# Editing a nanobody against a Pseudomonas DUF3509 domain-containing protein

The target is a DUF3509 domain-containing protein from Pseudomonas.

Target sequence: MSTDVSAPVLTYMKSQFLPLGFQVLEESEKGFAVRIFNQQSGITILEARRNSSPYQMSQAEAQVWVTGIKREIDNQFDIRRKNSLAKV

Starting nanobody, numbered sequentially rather than by an antibody scheme: QVQLVESGGGLVQPGGSLRLSCAASGFPLGHYDMTWVRQAPGKGPEWIATIDPEDDITYDDSTKGRFTISRDNAKNTLYLQMTSLKPEDTALYYCAKIVYVVELDRVTRKLYRGPGTQVTVSS

Folding the sequences together gives this model.
């Protein structure tokens, strides 16, 4: 029977997004969801989900997952910067 | 528990107006990009408008000038004011927040949505 304690990979992942906030929204054998946010404003940068167990997730898988989200955060920044320029 | 519930749809004559509401619970909608989408029978989903946490709004060209997105953060509610309605606006309307499903290095953008509210524009 799996435990209800937070998966170690989520603690690792949280450390990788600092200084951004990292809030675990859902954690179960079926997957997890997290909110990456600006800690000063509370504004959500993105909400991400993985549809498989975090308890069986390897460190290598966690790093790939983090890299994918960081890449998407960079893409979101580029989109917002272009939109801001279009509105000047 | 996260939930989005749309309301305010109905039957309306061409040229009429409706105001749709989307009540959010379990999360503060003012911290997210929020979107209205519609889907007519047998068609794919059609994006209408998005409002971000800083009240920056974008609209699809087909409804620009007739539809207005807004929100009330105190009520945790998103709105779509529709005017000058046409038969082609007949669809299921739903609100959504964007969630990213990440598997390995693939990032897929998905909509977390409510069940929708039906708008029917007919003589």
């Amino acid at each position: 029977m799996s435990t209800d304690v937070s998966a170690p990979v989520l603690t690792y992942m949280k450390s990788q997004f600092l200084p951004l906030g990292f809030q675990v929204l859902e954690e179960s054998e079926k997957g997890f969801a997290v909110r990456i946010f600006n800690q000063q404003s509370g504004i959500t940068i993105l909400e991400a989900r993985r549809n498989s167990s975090p308890y069986q997730m390897s460190q290598a898988e966690a790093q790939v997952w983090v890299t994918g989200i960081k890449r998407e955060i960079d893409n979101q920044f580029d989109i917002r910067r272009k939109n801001s320029l279009a509105k000047v | 528990q996260v939930q989005l519930v749309e309301s305010g749809g109905g039957l309306v004559q061409p040229g009429g107006s409706l105001r749709l509401s989307c009540a959010a619970s379990g999360f503060p909608l003012g911290h997210y990009d929020m979107t209205w989408v519609r889907q007519a029978p047998g068609k794919g989903p059609e994006w209408i408008a998005t409002i971000d946490p800083e009240d920056d709004i974008t609209y699809d060209d087909s409804t620009k000038g007739r539809f207005t997105i807004s929100r009330d953060n105190a009520k945790n509610t998103l709105y779509l004011q529709m005017t000058s309605l046409k038969p082609e606006d007949t669809a299921l309307y739903y609100c959504a927040k964007i969630v990213y499903v990440v598997e390995l290095d693939r990032v897929t953008r998905k909509l977390y949505r409510g069940p929708g509210t039906q708008v029917t524009v007919s003589s």

All structures and binding effects here are computed predictions, not measurements.

## Design 1: V102Y

In the binder's CDR3 loop, V102 touches target W65 and I69 and pairs its backbone with target R49. What V102Y produces is much tighter predicted binding, and the edit is carried forward.

The pose shifts. The tyrosine lies against target A48, W65, G68, I69 and E72, and its backbone now also pairs with target E47. The ring probably fills space between the target's strand and helix that valine leaves open.

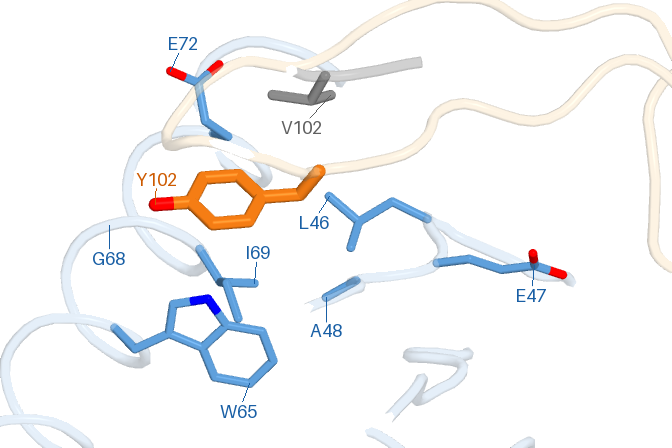
V102Y, with the old binder laid onto the new pose: old side chain gray, new one orange, and target residues including W65, I69 and E72 blue. Here and below, any dashes link polar atoms that lie close in one sampled model; the description keeps to bonds found in a majority of the models.

## Design 2: V99I, Y100L and Y102R

Binder V99 touches target E47, Y100 meets target Q76 and R80, and Y102 spans the strand and helix. In the model, the combined change seems to hurt badly.

Backbone pairing survives, and I99 adds target T44 and L46, but L100 loses target R80 and R102 loses target W65 and E72. A flexible, charged arginine may replace the ring poorly, although no edit is isolated.

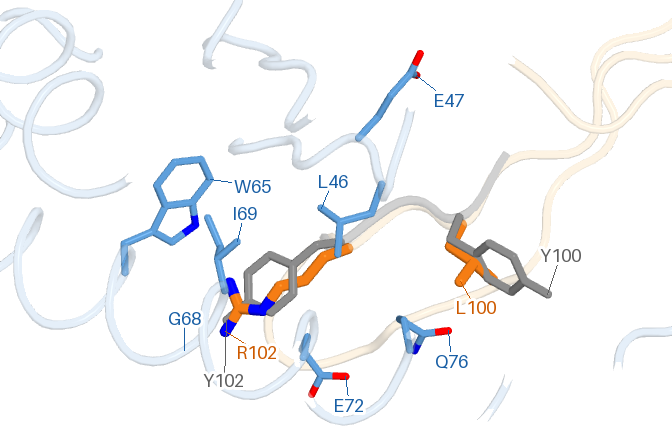
Y102R and Y100L beside target L46, W65, I69, E72 and Q76.

## Design 3: Y32W, Y100F and E103A

Binder Y32, in CDR1, hydrogen-bonds to target T44 and E47. Y100 meets target Q76 and R80, while E103 touches target R49 and bonds to N51. For this mutant, predicted binding is diminished.

W32 rests against target R35 and T44, F100 moves to target L46, R81 and S84, and A103 only grazes target R49. The lost side-chain hydrogen bonds may outweigh the new contacts.

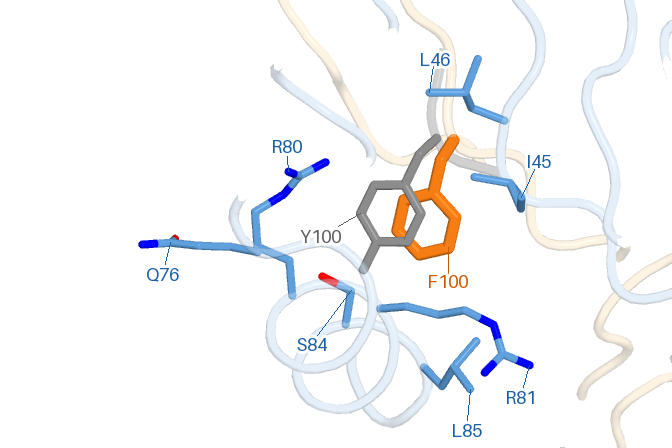
Y100F among target L46, R80, R81 and S84.

## Design 4: T58D

Binder T58, in CDR2, has no lasting contact with the target. Looking at T58D, the computed verdict is favorable, and the edit joins V102Y in the best design so far.

The aspartate reaches target N83. That polar neighbor may suit it, but the contact does not persist in later models, so the explanation is tentative.

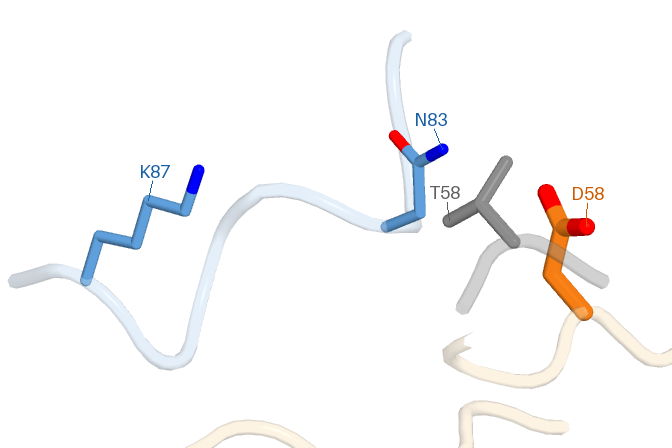
T58D near target N83 and K87.

## Design 5: P53A, I57K and Y100L

Binder P53 touches target G42 and I43, I57 makes no stable contact, and Y100 now leans on target L46 and R80. All told, this variant is predicted to bind more weakly.

A53 retains only target I43, K57 stays off the interface, and L100 trades target R80 for Q76. Any of these edits could be responsible.

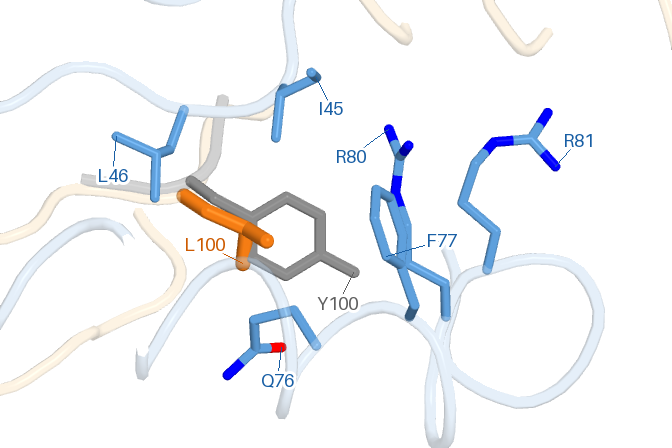
Y100L beside target L46, Q76 and R80.

## Design 6: Y32A

Binder Y32 lies against target T44 and E47, hydrogen-bonding to the latter. Y32A probably impairs binding, and the predicted loss is large.

Alanine makes no lasting contact, the pose shifts, and binder H31 loses its backbone pairing with target T44. The tyrosine appears to hold CDR1 in place.

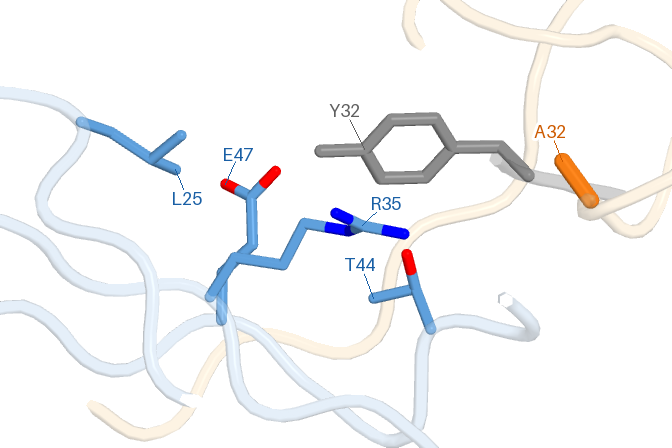
Y32A near target R35, T44 and E47.

## Design 7: Y32F

This edit removes only the hydroxyl through which binder Y32 bonds to target E47. What Y32F produces is much weaker predicted binding.

The ring still touches target T44 but loses E47, and binder K97's salt bridge to that glutamate also disappears. The hydroxyl likely organizes a polar network around the carboxylate.

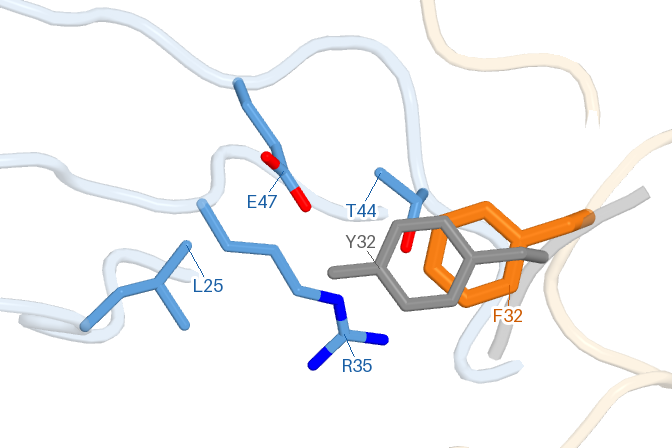
Y32F near target R35, T44 and E47.

## Design 8: D52Y, P53A and Y100L

Binder D52 forms a salt bridge with target K82, P53 touches target G42 and I43, and Y100 meets target L46 and R80. The change seems to help predicted binding, and all three edits are carried forward.

Y52 gives up the salt bridge to lie against target L85, A53 keeps target I43, and L100 keeps just its backbone pairing with target E47. Design 5 shares P53A and Y100L, so the difference lies in adding D52Y, omitting I57K, or both. A ring against leucine is a plausible hydrophobic gain.

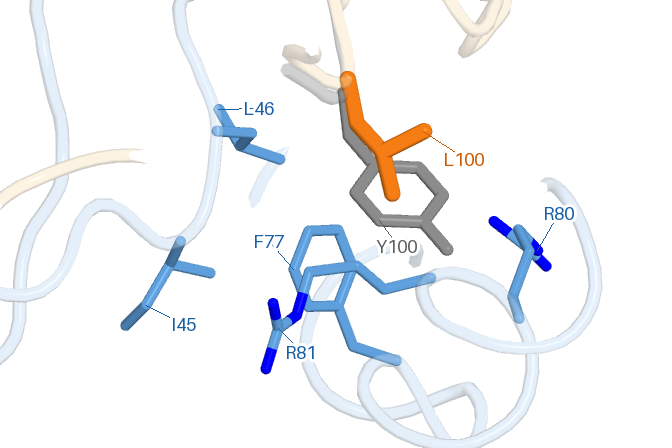
Y100L beside target L46, F77, R80 and R81.

## Design 9: E103I

Binder E103 touches target R49 and hydrogen-bonds to target N51. In mutant E103I, predicted binding is roughly preserved, and the edit is not adopted.

Isoleucine keeps the R49 contact without the hydrogen bond, suggesting that this bond contributes little.

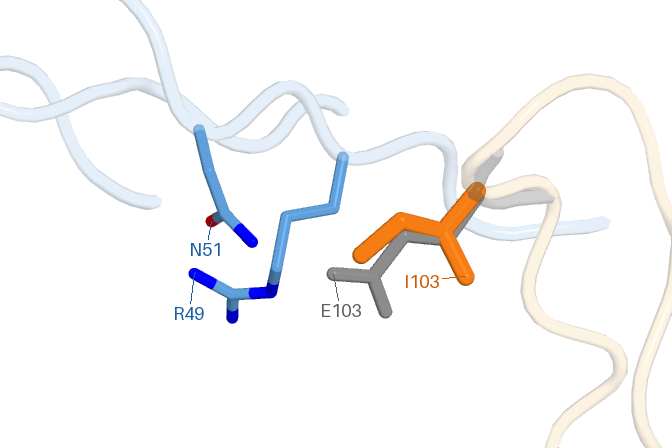
E103I beside target R49 and N51.

## Design 10: A53V

Binder A53 sits against target I43. For A53V, the computed verdict is unfavorable.

Valine touches the same residue, so the contacts do not explain the loss.

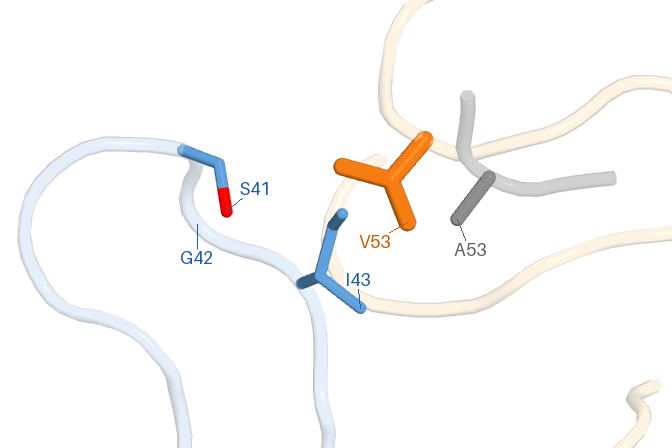
A53V beside target S41, G42 and I43.

## Design 11: H31T, D58M and L100Y

Binder H31 bonds to target R35 and T44 and touches G42. D58 now has no stable contact, and L100 pairs with target E47 through its backbone. All told, this variant is expected to bind about as well, so the best design so far stands.

T31 loses target R35 but keeps the backbone bonds, M58 reaches target L85, and Y100 meets target F77 and R81. Binder E54 gains a salt bridge to target K82 but nears the like-charged D78. Gains and losses may cancel.

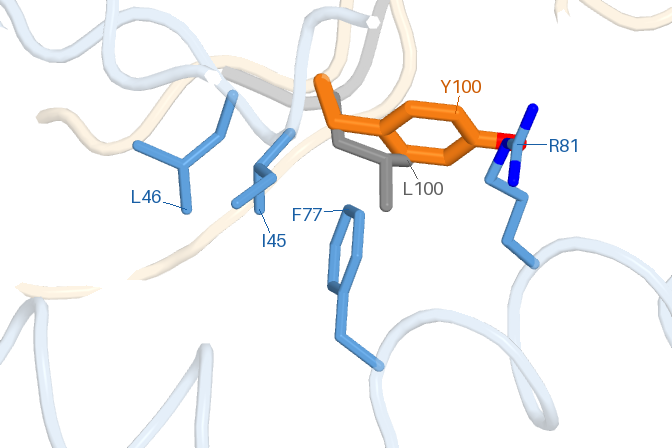
L100Y beside target L46, F77 and R81.

## Design 12: Y102V

Binder Y102, which contacts target A48, W65, G68, I69 and E72, returns to valine. According to the model, Y102V probably impairs binding.

Valine keeps the backbone pairing and touches target L46, I69 and E72, but loses A48, W65 and G68. As in design 1, the larger ring appears to fit this surface better.

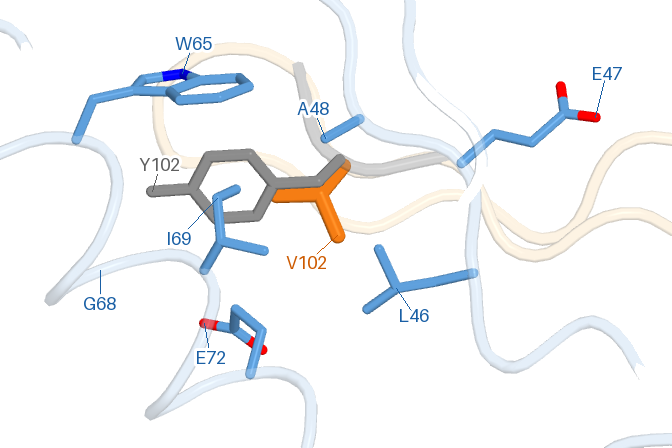
Y102V among target A48, W65, G68, I69 and E72.

## Design 13: D33V

Binder D33 has no lasting contact in the best design so far. What D33V produces is essentially unaltered predicted binding, and it is not kept.

Valine only brushes target I43 and L85, while binder A53 and E54 lose touch with I43. A hydrophobic side chain seems to gain little here.

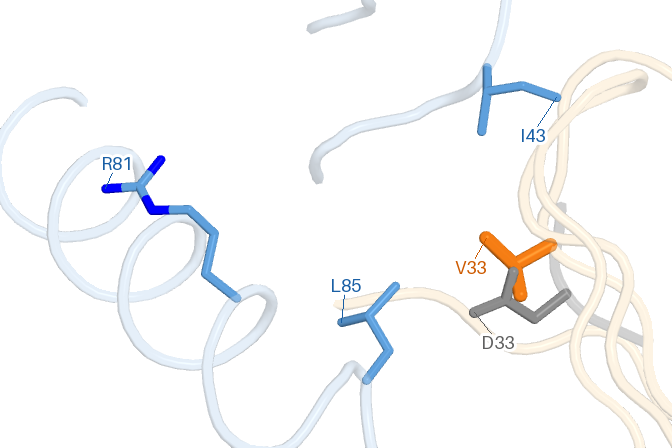
D33V near target I43, R81 and L85.

## Design 14: I98V

Binder I98 makes glancing contact with target L85. The I98V change seems to do little to predicted binding, and isoleucine stays.

The shorter valine loses that contact, which was probably too marginal to matter.

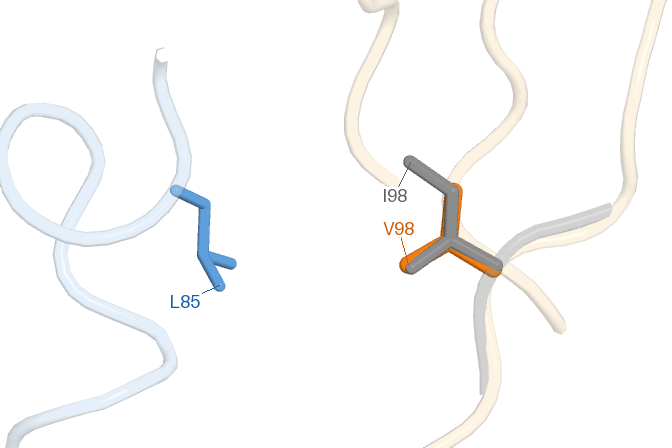
I98V near target L85.

## Design 15: V99Y

Binder V99 rests against target E47. In mutant V99Y, predicted binding is sharply diminished.

Tyrosine reaches target E47 and R49, but the pose shifts. Binder Y32 loses its hydrogen bond to target E47, and binder E54 its salt bridge to target R81. The ring probably crowds the network around E47.

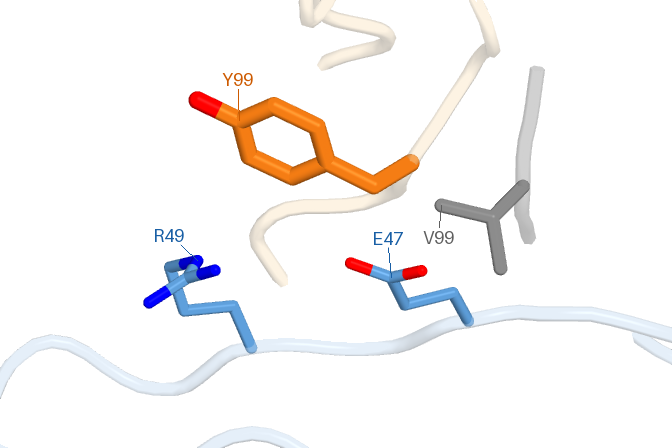
V99Y beside target E47 and R49, with the old binder laid onto the new pose.

## Design 16: T50M, V99H and V107F

Binder T50 grazes target L85, V99 touches target E47, and V107 touches target E72. Looking at these edits together, the computed verdict is strongly unfavorable.

M50 remains marginal, H99 hydrogen-bonds to target E47, and F107 adds target L46, while binder Y102 loses target G68. Every design that enlarges position 99 fares badly, which makes V99H a suspect, but F107 may also disturb Y102.

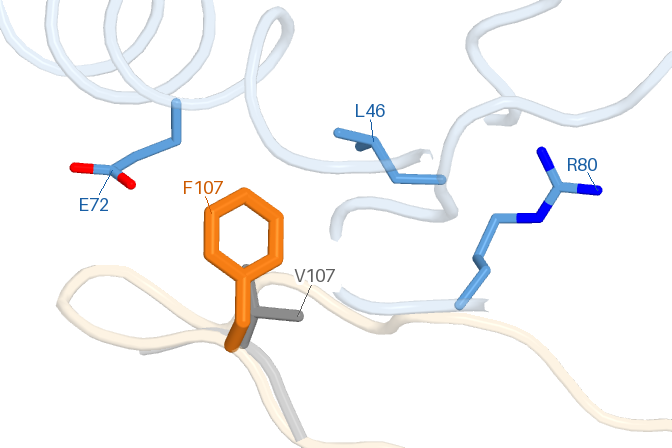
V107F beside target L46, E72 and R80.

## Design 17: Y52G, Y102F and R109T

Binder Y52 touches target L85, Y102 spans the strand and helix, and R109 hydrogen-bonds to the backbone of target S84. All told, this variant is predicted to bind more weakly.

F102 keeps the tyrosine's contacts, whereas G52 and T109 lose theirs. A looser hold on target S84 and L85 is the likelier cause, though the edits are not separated.

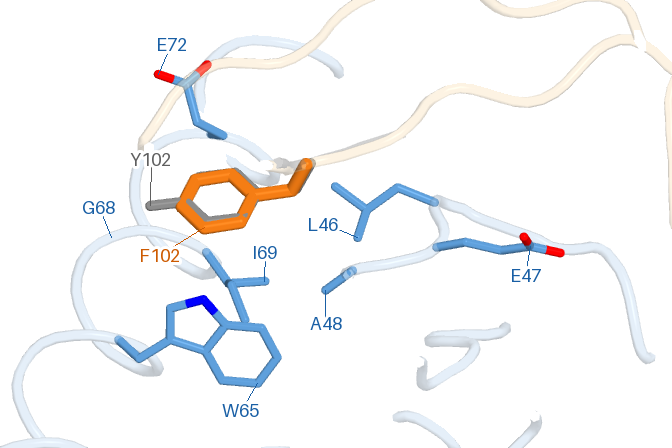
Y102F among target A48, W65, G68, I69 and E72.

## Design 18: Y32W

Binder Y32 touches target T44 and hydrogen-bonds to target E47. Y32W probably impairs binding, the model suggests.

Tryptophan spreads across target R35, T44 and E47 without that hydrogen bond, and binder H31 no longer rests against R35. Extra surface apparently cannot replace the hydroxyl.

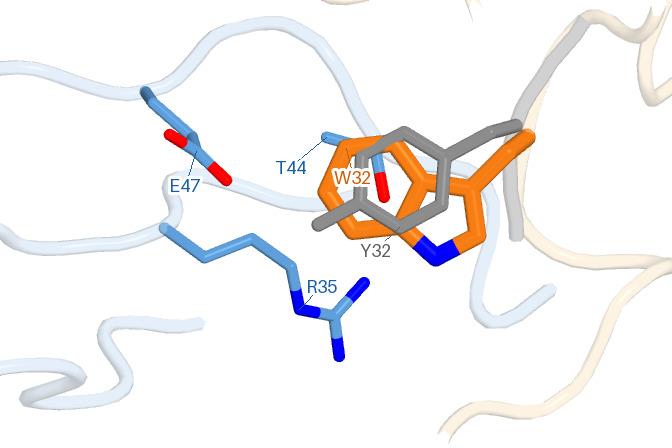
Y32W beside target R35, T44 and E47.

## The best design: D52Y, P53A, T58D, Y100L and V102Y

Design 8 is the best overall, with much better predicted binding than the starting nanobody.

Final sequence: QVQLVESGGGLVQPGGSLRLSCAASGFPLGHYDMTWVRQAPGKGPEWIATIYAEDDIDYDDSTKGRFTISRDNAKNTLYLQMTSLKPEDTALYYCAKIVLVYELDRVTRKLYRGPGTQVTVSS

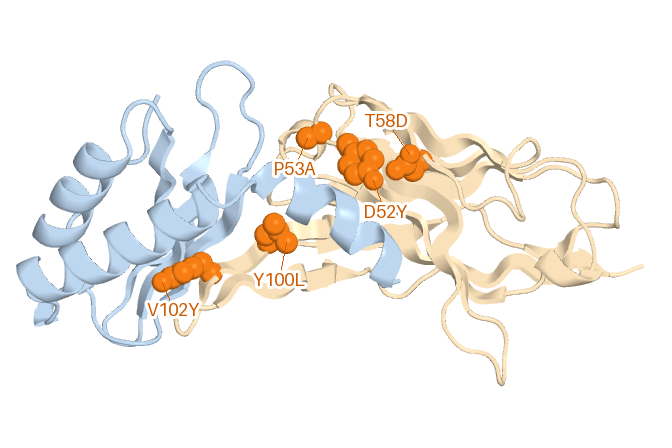
The whole final complex, with the target pale blue, the binder pale orange and the side chains that differ from the start as orange spheres.

## What this target wants from a binder

The predictions favor a CDR3 whose backbone, at positions 100 and 102, pairs with the target strand at E47 and R49. Binder position 102 does best with an aromatic ring, tyrosine being the best supported, lying between target A48 and the helix bearing W65, G68, I69 and E72.

Around target E47, they favor binder Y32 with its hydroxyl, the salt bridge from K97, and a compact valine at 99. Binder Y52 and R109 near target S84 and L85 also look useful, though that evidence comes from combined edits. Aspartate is favored over threonine at binder position 58 for unclear reasons, while positions 33, 98 and 103 tolerate the single edits tried.

The predictions argue against replacing binder Y32, enlarging V99, or placing valine at 53 or 102. Added contacts do not appear to make up for disturbing the bonds around target E47.